A face built from β-strands, with aromatic and aliphatic side chains lying among charged ones, sets a binder two tasks at once: covering the nonpolar patches and accommodating the polar groups beside them. The face in question belonged to an Up-regulated in Daf-2 domain-containing protein from Pseudoalteromonas, and the binder was a nanobody. All structures and binding effects described here were computed, and none is an experimental finding.

Target sequence: MSKGNLNVSITNLTGETIYDVSFLHNYKNDAYNEGRTATIEKGETIGVGEVTFWTESENDAANFWWVQFEHFETYYASQLGKFNCELTIDDKTSDGAVRIIVTLDEMTVTPPVSDPKSTKIKATKR

Starting nanobody: QVQLQESGGGLVQAGGSLRLSCTVSGRIPIAFTIGWFRQAAGKGREFVAAMSWLDGETYHTDSVKGRFTISKDSAKNTMYLQMNSLKPEDTAVYYCAHSRFPFLFGKEGTYDNWGQGTQVTVSS

A model of the two together, with the target as the first chain:
């Protein structure tokens, strides 16, 4: 088991300013990494933290991602616990970062080397 | 950031009931988790119950299931902990806590804003 650490940014492609932005990264069931920022202007990318993860030769389904934000009186979030985007040894040894890209209906997680993956974002009015 | 204020603690006989309140103020997110922890003298702080504010889902630690009920009044931005069938081992300072994540966690480290606590004492 080999430990990695990568910076995380969020890019706002919603077309609007978004507020109260947070991400959660969950390694297996116990380890959490999280980051937040108060505001991301449309089209901007903001560094929000880091993730610590481990690379193993075993089961790949160990890295789960979630995002939330607000726009006006509407809450947006991806589905907790079901969205997997793996981080690999190649990602660990890169100089890159993980980029989380959000629209109003989709989150994409883009590791520095590995293939990106996307999931739906659900809107809930206050 | 949110501010939390507990109230409703006090002295009660074993078998009795108390209702704790936690009022949330400040810049309140649409979705979040709010919960109760308690700390008995000389012990670590332990999880009691929590609620996802937006969808109303709740989670209780095993030792209080069936006796404690968490609820809210959205108009007052207040969470309640109804404590029934109280036992001397329920004696503790009870803390209200807030997490920016709107799903249930029983782990203290996910909560980043805390009230000052309210004392509950259950006499035999």
């Amino acid at each position: 088991m080999s430990k990695g650490n990568l910076n995380v940014s969020i890019t706002n492609l919603t077309g609007e300013t978004i507020y109260d932005v947070s991400f959660l990264h969950n390694y297996k069931n116990d380890a959490y990494n999280e980051g937040r920022t108060a505001t991301i202007e449309k089209g901007e990318t903001i560094g929000v933290g880091e993730v610590t993860f481990w690379t193993e030769s075993e089961n790949d389904a160990a890295n789960f991602w979630w995002v939330q934000f607000e726009h006006f009186e509407t809450y947006y979030a991806s589905q907790l616990g079901k969205f997997n985007c793996e981080l690999t040894i190649d990602d660990k040894t890169s100089d890159g970062a993980v980029r989380i890209i959000v629209t109003l209906d989709e989150m994409t997680v883009t590791p520095p080397v590995s293939d990106p993956k996307s999931t739906k974002i659900k809107a809930t009015k206050r | 950031q949110v501010q939390l204020q507990e109230s409703g603690g006090g002295l009660v006989q074993a078998g009795g009931s108390l209702r704790l309140s936690c009022t949330v103020s400040g810049r309140i997110p649409i979705a979040f988790t709010i919960g109760w922890f308690r700390q008995a003298a000389g012990k670590g702080r332990e999880f009691v119950a929590a609620m996802s504010w937006l969808d109303g889902e709740t989670y209780h630690t095993d030792s209080v299931k069936g006796r404690f009920t968490i609820s809210k009044d959205s108009a007052k931005n207040t969470m309640y902990l109804q404590m029934n069938s109280l036992k001397p081992e329920d004696t503790a300072v009870y803390y209200c806590a807030h997490s920016r994540f709107p799903f249930l966690f029983g782990k203290e480290g996910t909560y980043d804003n805390w009230g000052q606590g309210t004392q509950v004492t259950v006499s035999s």

Residues are numbered sequentially along each chain, with no antibody numbering scheme. In the starting model, the nanobody's CDR3 laid Phe101, Pro102 and Phe103 against the target's Trp66, while its Arg100 formed a salt bridge with the target's Glu34. Ile30 and Ala31 of CDR1 and Leu54 of CDR2 gathered around the target's Tyr75. Each trial mutated the running best, initially this design, and was compared with it.

The first trial made P102W in CDR3, and recognition of the target was predicted to improve. Proline had rested on the target's Trp66. Tryptophan instead lay against Gln68, Phe69, Tyr75, Tyr76 and Ala77 and made a backbone hydrogen bond to Gln68, so its broad ring probably helped by covering more surface. The pose also shifted: the binder's Asp55 and Glu57 gained salt bridges to the target's Lys122 and Arg100 bonded to Ser22, while Arg27 lost Asp20 and Ile30 lost Glu70. P102W was carried forward.

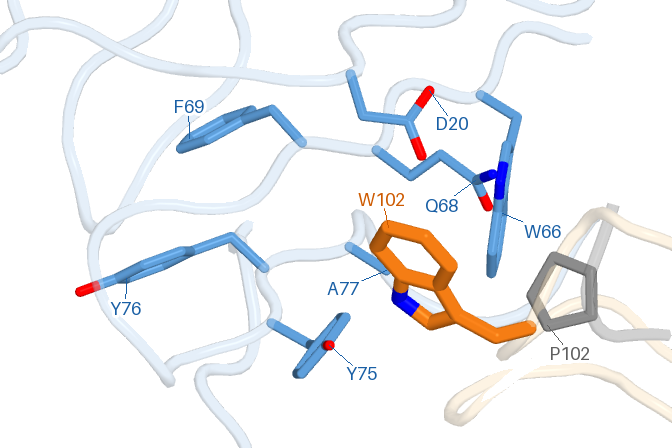
P102W beside the target's Trp66, Gln68, Phe69 and Tyr75, with the old side chain in gray, the new one in orange and target residues in blue. Here and below, any dashes link polar atoms that lie close in one sampled model; the text follows the consensus of the predictions, so the two can differ.

In the L54F variant, the modelled interaction was greatly weakened. This CDR2 leucine had fitted against the target's Tyr75 and Thr124. With phenylalanine the complex could not be placed reliably, so poor accommodation of the rigid ring was only a conjecture.

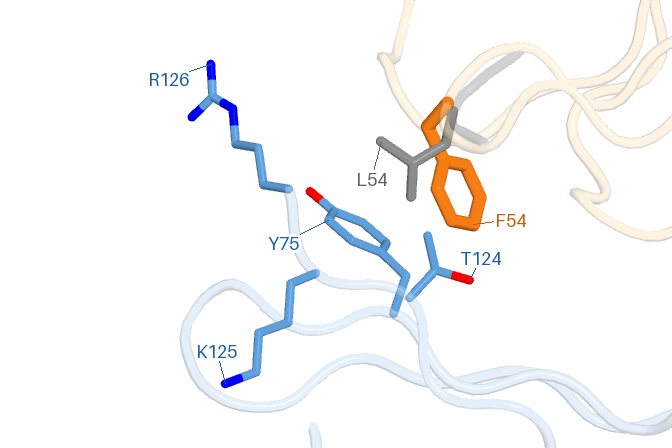
L54F, laid onto the earlier design's pose, near the target's Tyr75 and Thr124.

The CDR1 mutation I30K was judged by the model to be probably a better binder. Isoleucine had touched the target's Tyr75 and Arg126. With lysine, the contact became a backbone hydrogen bond to Arg126, against which the binder's Leu54 now settled too. A longer, unbranched side chain may have let the loop sit more comfortably at the target's C-terminus. I30K joined the running best.

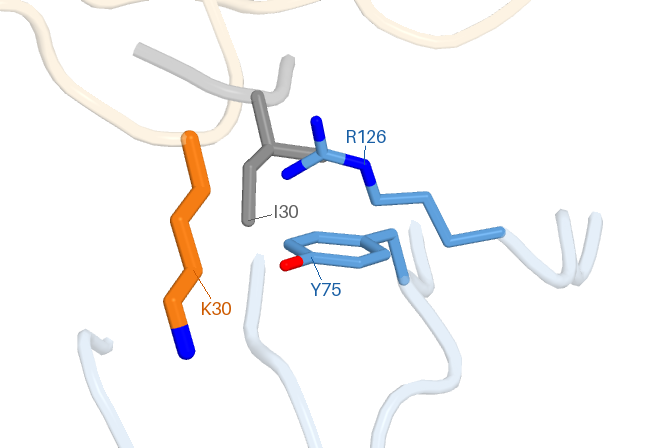
I30K with the target's Tyr75 and Arg126.

Variant P29R behaved, in prediction, as a severely compromised binder. The CDR1 proline had made no lasting contact. Arginine formed a salt bridge with the target's Asp20 but also came close to the positive Arg36. Repulsion, or loss of the proline's hold on loop shape, may have outweighed the new ion pair.

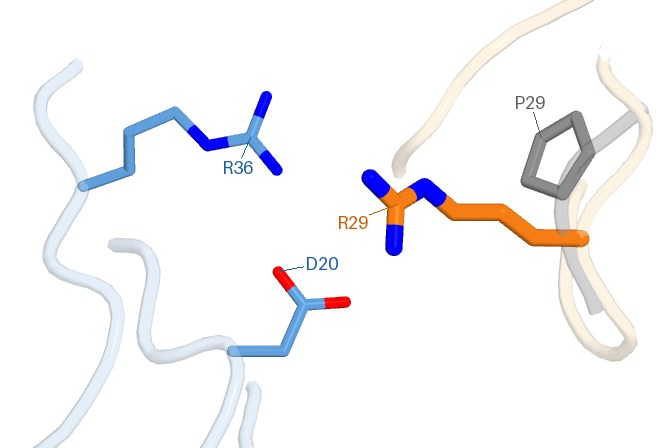
P29R with the target's Asp20 and Arg36.

For the W102S variant, the predicted strength of binding shrank sharply. Tryptophan had covered the target's Gln68, Phe69 and Tyr75, whereas serine gave no dependable model of the complex. Together with the earlier proline, this suggested that the position needed a large side chain.

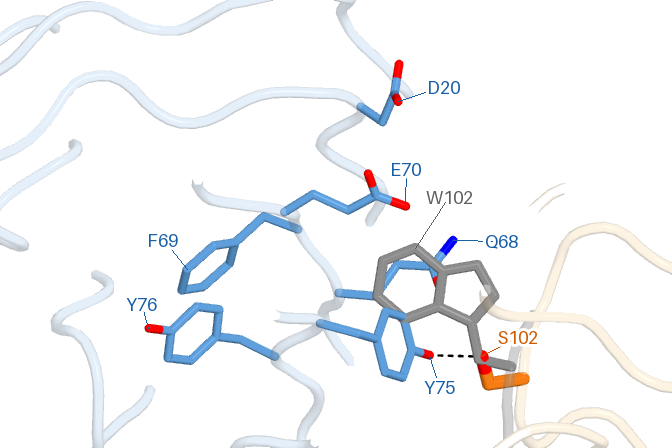
W102S near the target's Gln68, Phe69 and Tyr75.

With G109N in CDR3, recognition was expected to deteriorate. Glycine had only grazed the target's Tyr32. Asparagine made fuller contact, but the binder's Lys107 lost its hydrogen bond to the target's Asn26. The loop may have depended on glycine's small size or backbone freedom.

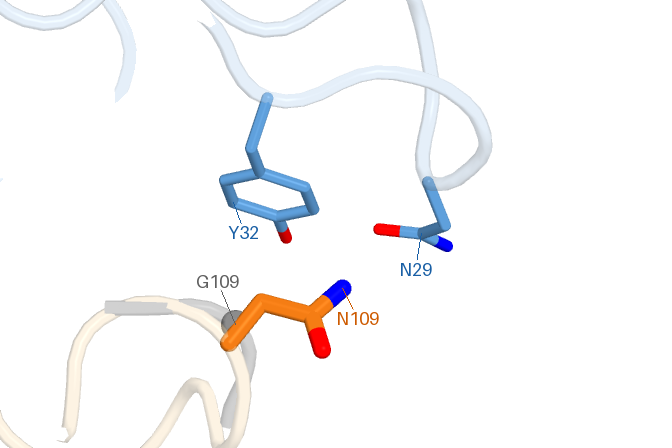
G109N with the target's Asn29 and Tyr32.

In the variant combining D55N and R100N, the computed interaction was roughly preserved. Residue 55 stayed against the target's Thr124. At position 100, arginine had bonded to Ser22, paired with Glu34 and lain against the like-charged Arg36; asparagine kept only the backbone hydrogen bond to Gln68. The binder's Glu57 also lost its bridge to Lys122. Relief of repulsion may have offset these losses, but the two mutations could not be separated, and neither was retained.

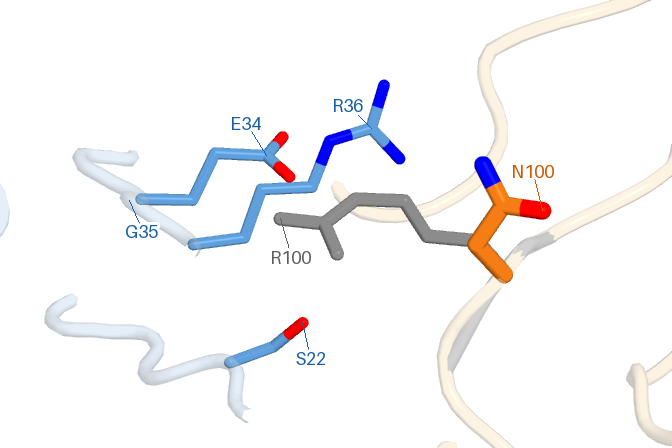
R100N with the target's Ser22, Glu34 and Arg36.

The model marked L54W as probably a far worse binder. Tryptophan kept leucine's contacts with the target's Tyr75 and Arg126 but lost Thr124, as did the binder's neighboring Asp55. The bulky ring seemed to hold CDR2 away from that strand.

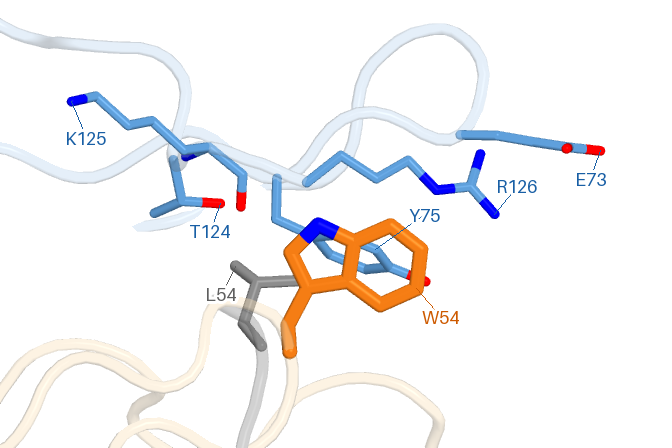
L54W with the target's Tyr75, Thr124 and Arg126.

The variant carrying R100K and G109Q behaved as a compromised binder in the calculation. Lysine retained the bridge to the target's Glu34 and remained near Arg36, but no longer packed against it or bonded to Ser22. Glutamine met Tyr32, while the binder's Lys107 lost Asn26 and Thr110 lost Leu24. The resemblance to G109N cast suspicion on position 109, though either mutation could have contributed.

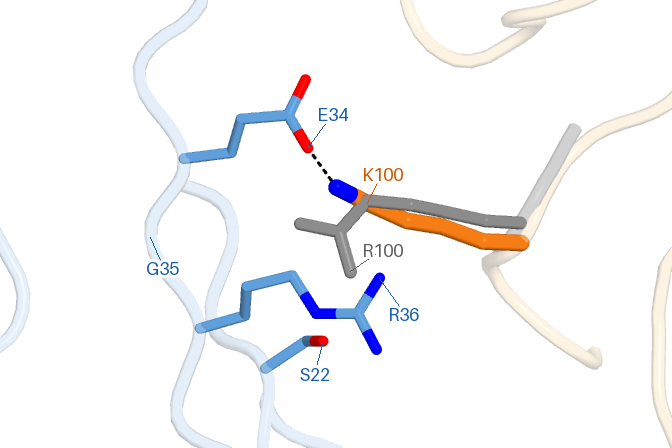
R100K with the target's Ser22, Glu34 and Arg36.

For L104V, in CDR3, the modelled strength of binding fell. Leucine had lain on the target's Trp66, and valine touched both Trp66 and Leu24. Elsewhere the binder's Lys107 drew near the like-charged Lys82 of the target, and Asp55 left Thr124. These side effects may have cost more than the added contact returned.

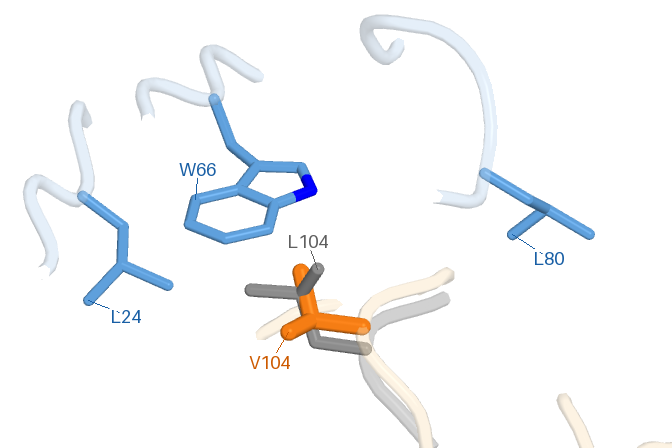
L104V with the target's Leu24, Trp66 and Leu80.

When L54F was tried again, now alongside Lys30, recognition was predicted to deteriorate steeply. This time its contacts could be read: phenylalanine touched the target's Tyr75 and Lys125, giving up leucine's Thr124 and Arg126. As with tryptophan, an aromatic ring apparently could not occupy the space that suited leucine.

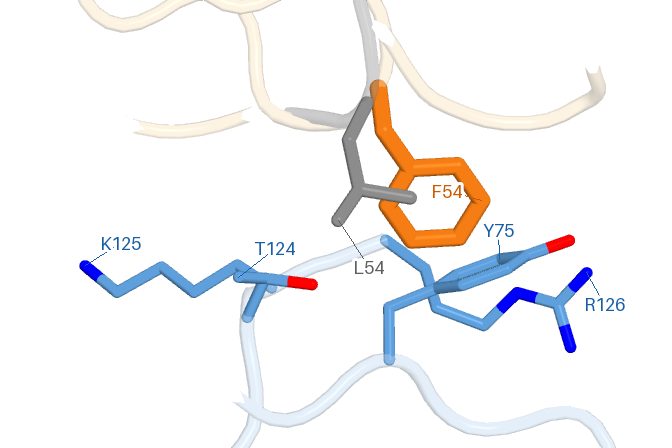
L54F with the target's Tyr75, Thr124, Lys125 and Arg126.

In the R100L variant, the predicted interaction was weakened. Leucine kept the packing on the target's Arg36 and the backbone bond to Gln68, but could not replace arginine's bonds to Ser22 and Glu34. Since asparagine had been tolerated alongside D55N, the trouble may have been a nonpolar group in polar surroundings more than the missing charge.

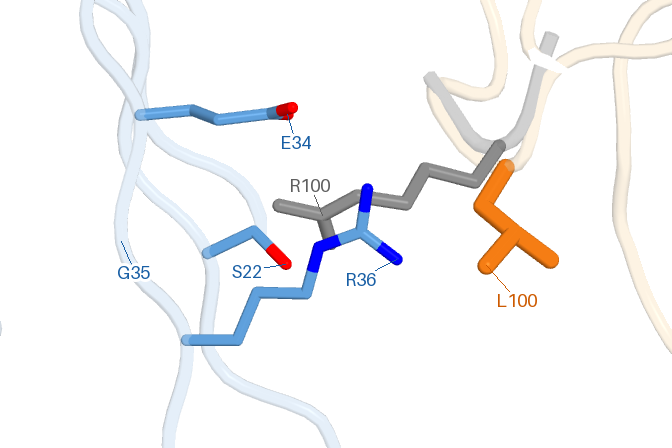
R100L with the target's Ser22, Glu34 and Arg36.

The pair R100Y and F101L was assessed computationally as probably a much poorer binder. Tyrosine lay on the target's Arg36 without bonding to Ser22 or Glu34. Leucine at 101 kept Leu24 and Gln68 but lacked phenylalanine's contact with Glu34. Further away, contacts with the target's Thr124, Lys122 and Asn26 disappeared. The disturbance was widespread and could not be assigned to either mutation alone.

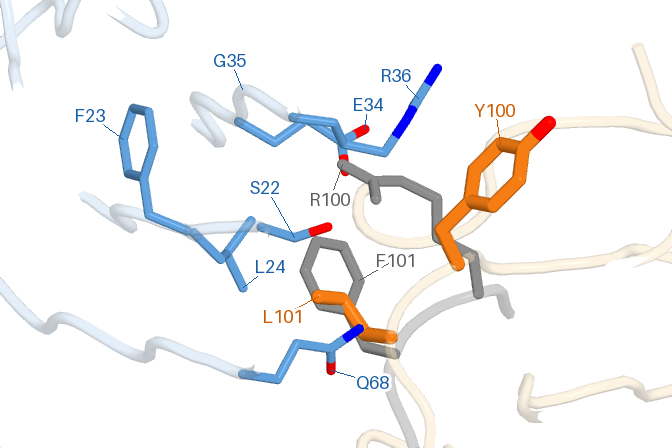
R100Y and F101L with the target's Ser22, Leu24, Glu34, Arg36 and Gln68.

Variant L104S was modelled as a compromised binder. Serine gave up leucine's contact with the target's Trp66 and merely brushed Leu80. A small hydroxyl-bearing side chain was presumably a poor cover for the indole ring.

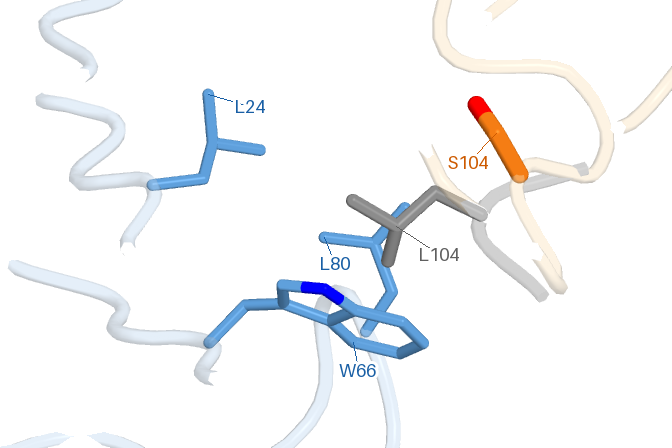
L104S with the target's Leu24, Trp66 and Leu80.

For K30W, the predicted strength of binding held about level. Tryptophan exchanged lysine's backbone bond to the target's Arg126 for packing on Tyr75 and Arg126, while the binder's Leu54, Asp55 and Lys107 each lost a contact. A positive charge therefore seemed dispensable here if a large side chain took its place. Lysine stayed in the running best.

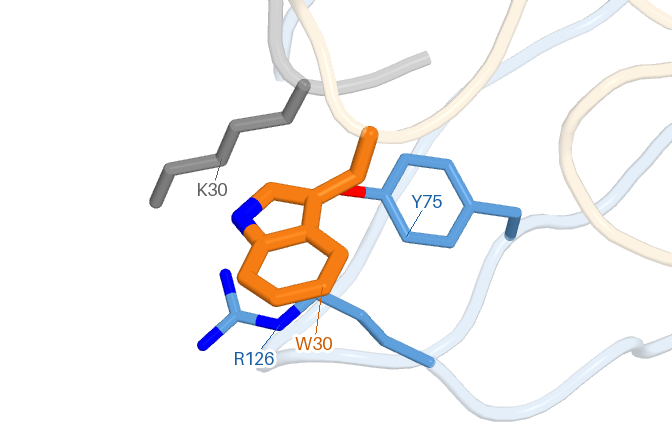
K30W with the target's Tyr75 and Arg126.

With T110L in CDR3, recognition was expected to decline. Leucine touched the target's Leu24 and Tyr32 just as threonine had, so the local contacts did not explain the result. The binder's Leu104 lost Trp66, and its CDR2 lost contacts with Thr124 and Lys122, suggesting that the larger side chain unsettled the fit elsewhere.

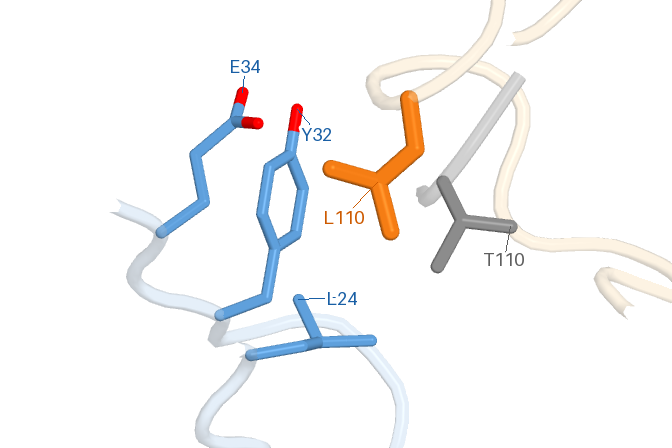
T110L with the target's Leu24, Tyr32 and Glu34.

In the variant with K107M and D112G, both in CDR3, the computed interaction was strengthened. Lysine had hydrogen-bonded to the target's Asn26 and lain on Tyr32. Methionine packed against both and reached Lys82, while the binder's Leu104 gained Gly81. An uncharged, flexible chain plausibly suited a spot beside a target lysine. Residue 112 made no persistent contact before or after, but glycine could have altered the loop, so the credit belonged to the pair. Both were carried forward.

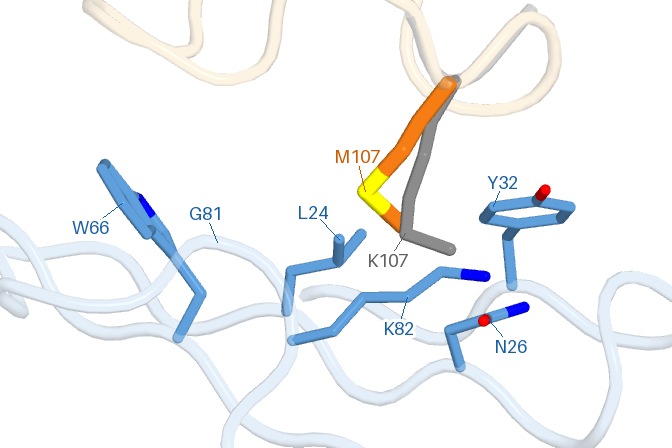
K107M with the target's Asn26, Tyr32 and Lys82.

The variant combining E57A and L104V behaved, by prediction, as a binder about equivalent to the running best. Alanine in CDR2 gave up the salt bridge to the target's Lys122. Valine kept Trp66 and traded Gly81 for Leu24, while the binder's Phe101 and Phe103 left Trp66 for other partners. Valine had been unfavorable earlier; Met107 now removed the possible repulsion with Lys82, but E57A or Gly112 might equally have made the difference. Neither mutation was kept.

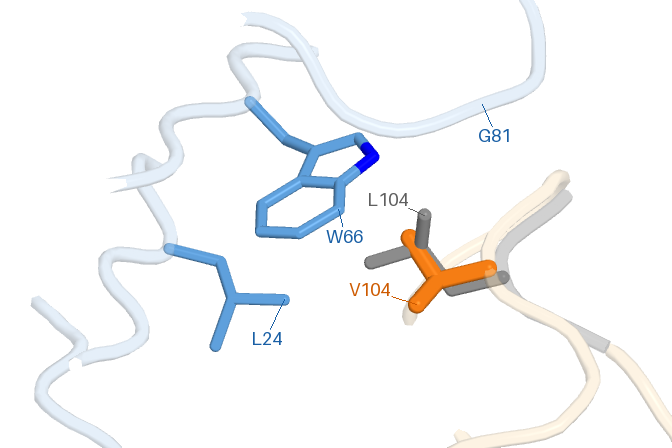
L104V with the target's Leu24, Trp66 and Gly81.

The best design overall thus carried I30K, P102W, K107M and D112G. It was predicted to bind far better than the starting nanobody, with a confidently modelled interface. In this final model, its Lys30 formed salt bridges with the target's Glu70 and Glu73, unlike the contact seen earlier.

Final nanobody: QVQLQESGGGLVQAGGSLRLSCTVSGRIPKAFTIGWFRQAAGKGREFVAAMSWLDGETYHTDSVKGRFTISKDSAKNTMYLQMNSLKPEDTAVYYCAHSRFWFLFGMEGTYGNWGQGTQVTVSS

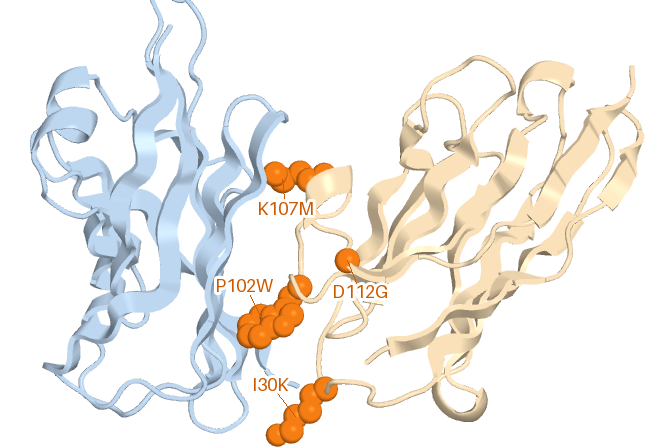
The whole final complex, with the target in pale blue, the binder in pale orange and side chains that differ from the start as orange spheres.

On this target, the predictions favored an interface carried by a largely nonpolar CDR3. They called for tryptophan at binder position 102, over the target's Gln68, Phe69 and Tyr75, with Phe101, Phe103 and an aliphatic residue at 104, preferably leucine, around the target's Trp66. Methionine at 107, tested only with Gly112, suited the patch formed by Asn26, Tyr32 and Lys82. Position 100 appeared to prefer a polar side chain facing Ser22 and Glu34, with arginine the best supported. Outside CDR3, the models favored leucine at 54 against Tyr75 and Thr124, and lysine or tryptophan at 30.

They disfavored aromatic rings at 54, serine at 102 or 104, leucine at 100, larger replacements for Gly109 or Thr110, and an arginine at 29 near the target's Arg36. An added salt bridge or packing contact did not by itself improve predicted binding; the side chain also had to suit the space and the charges around it.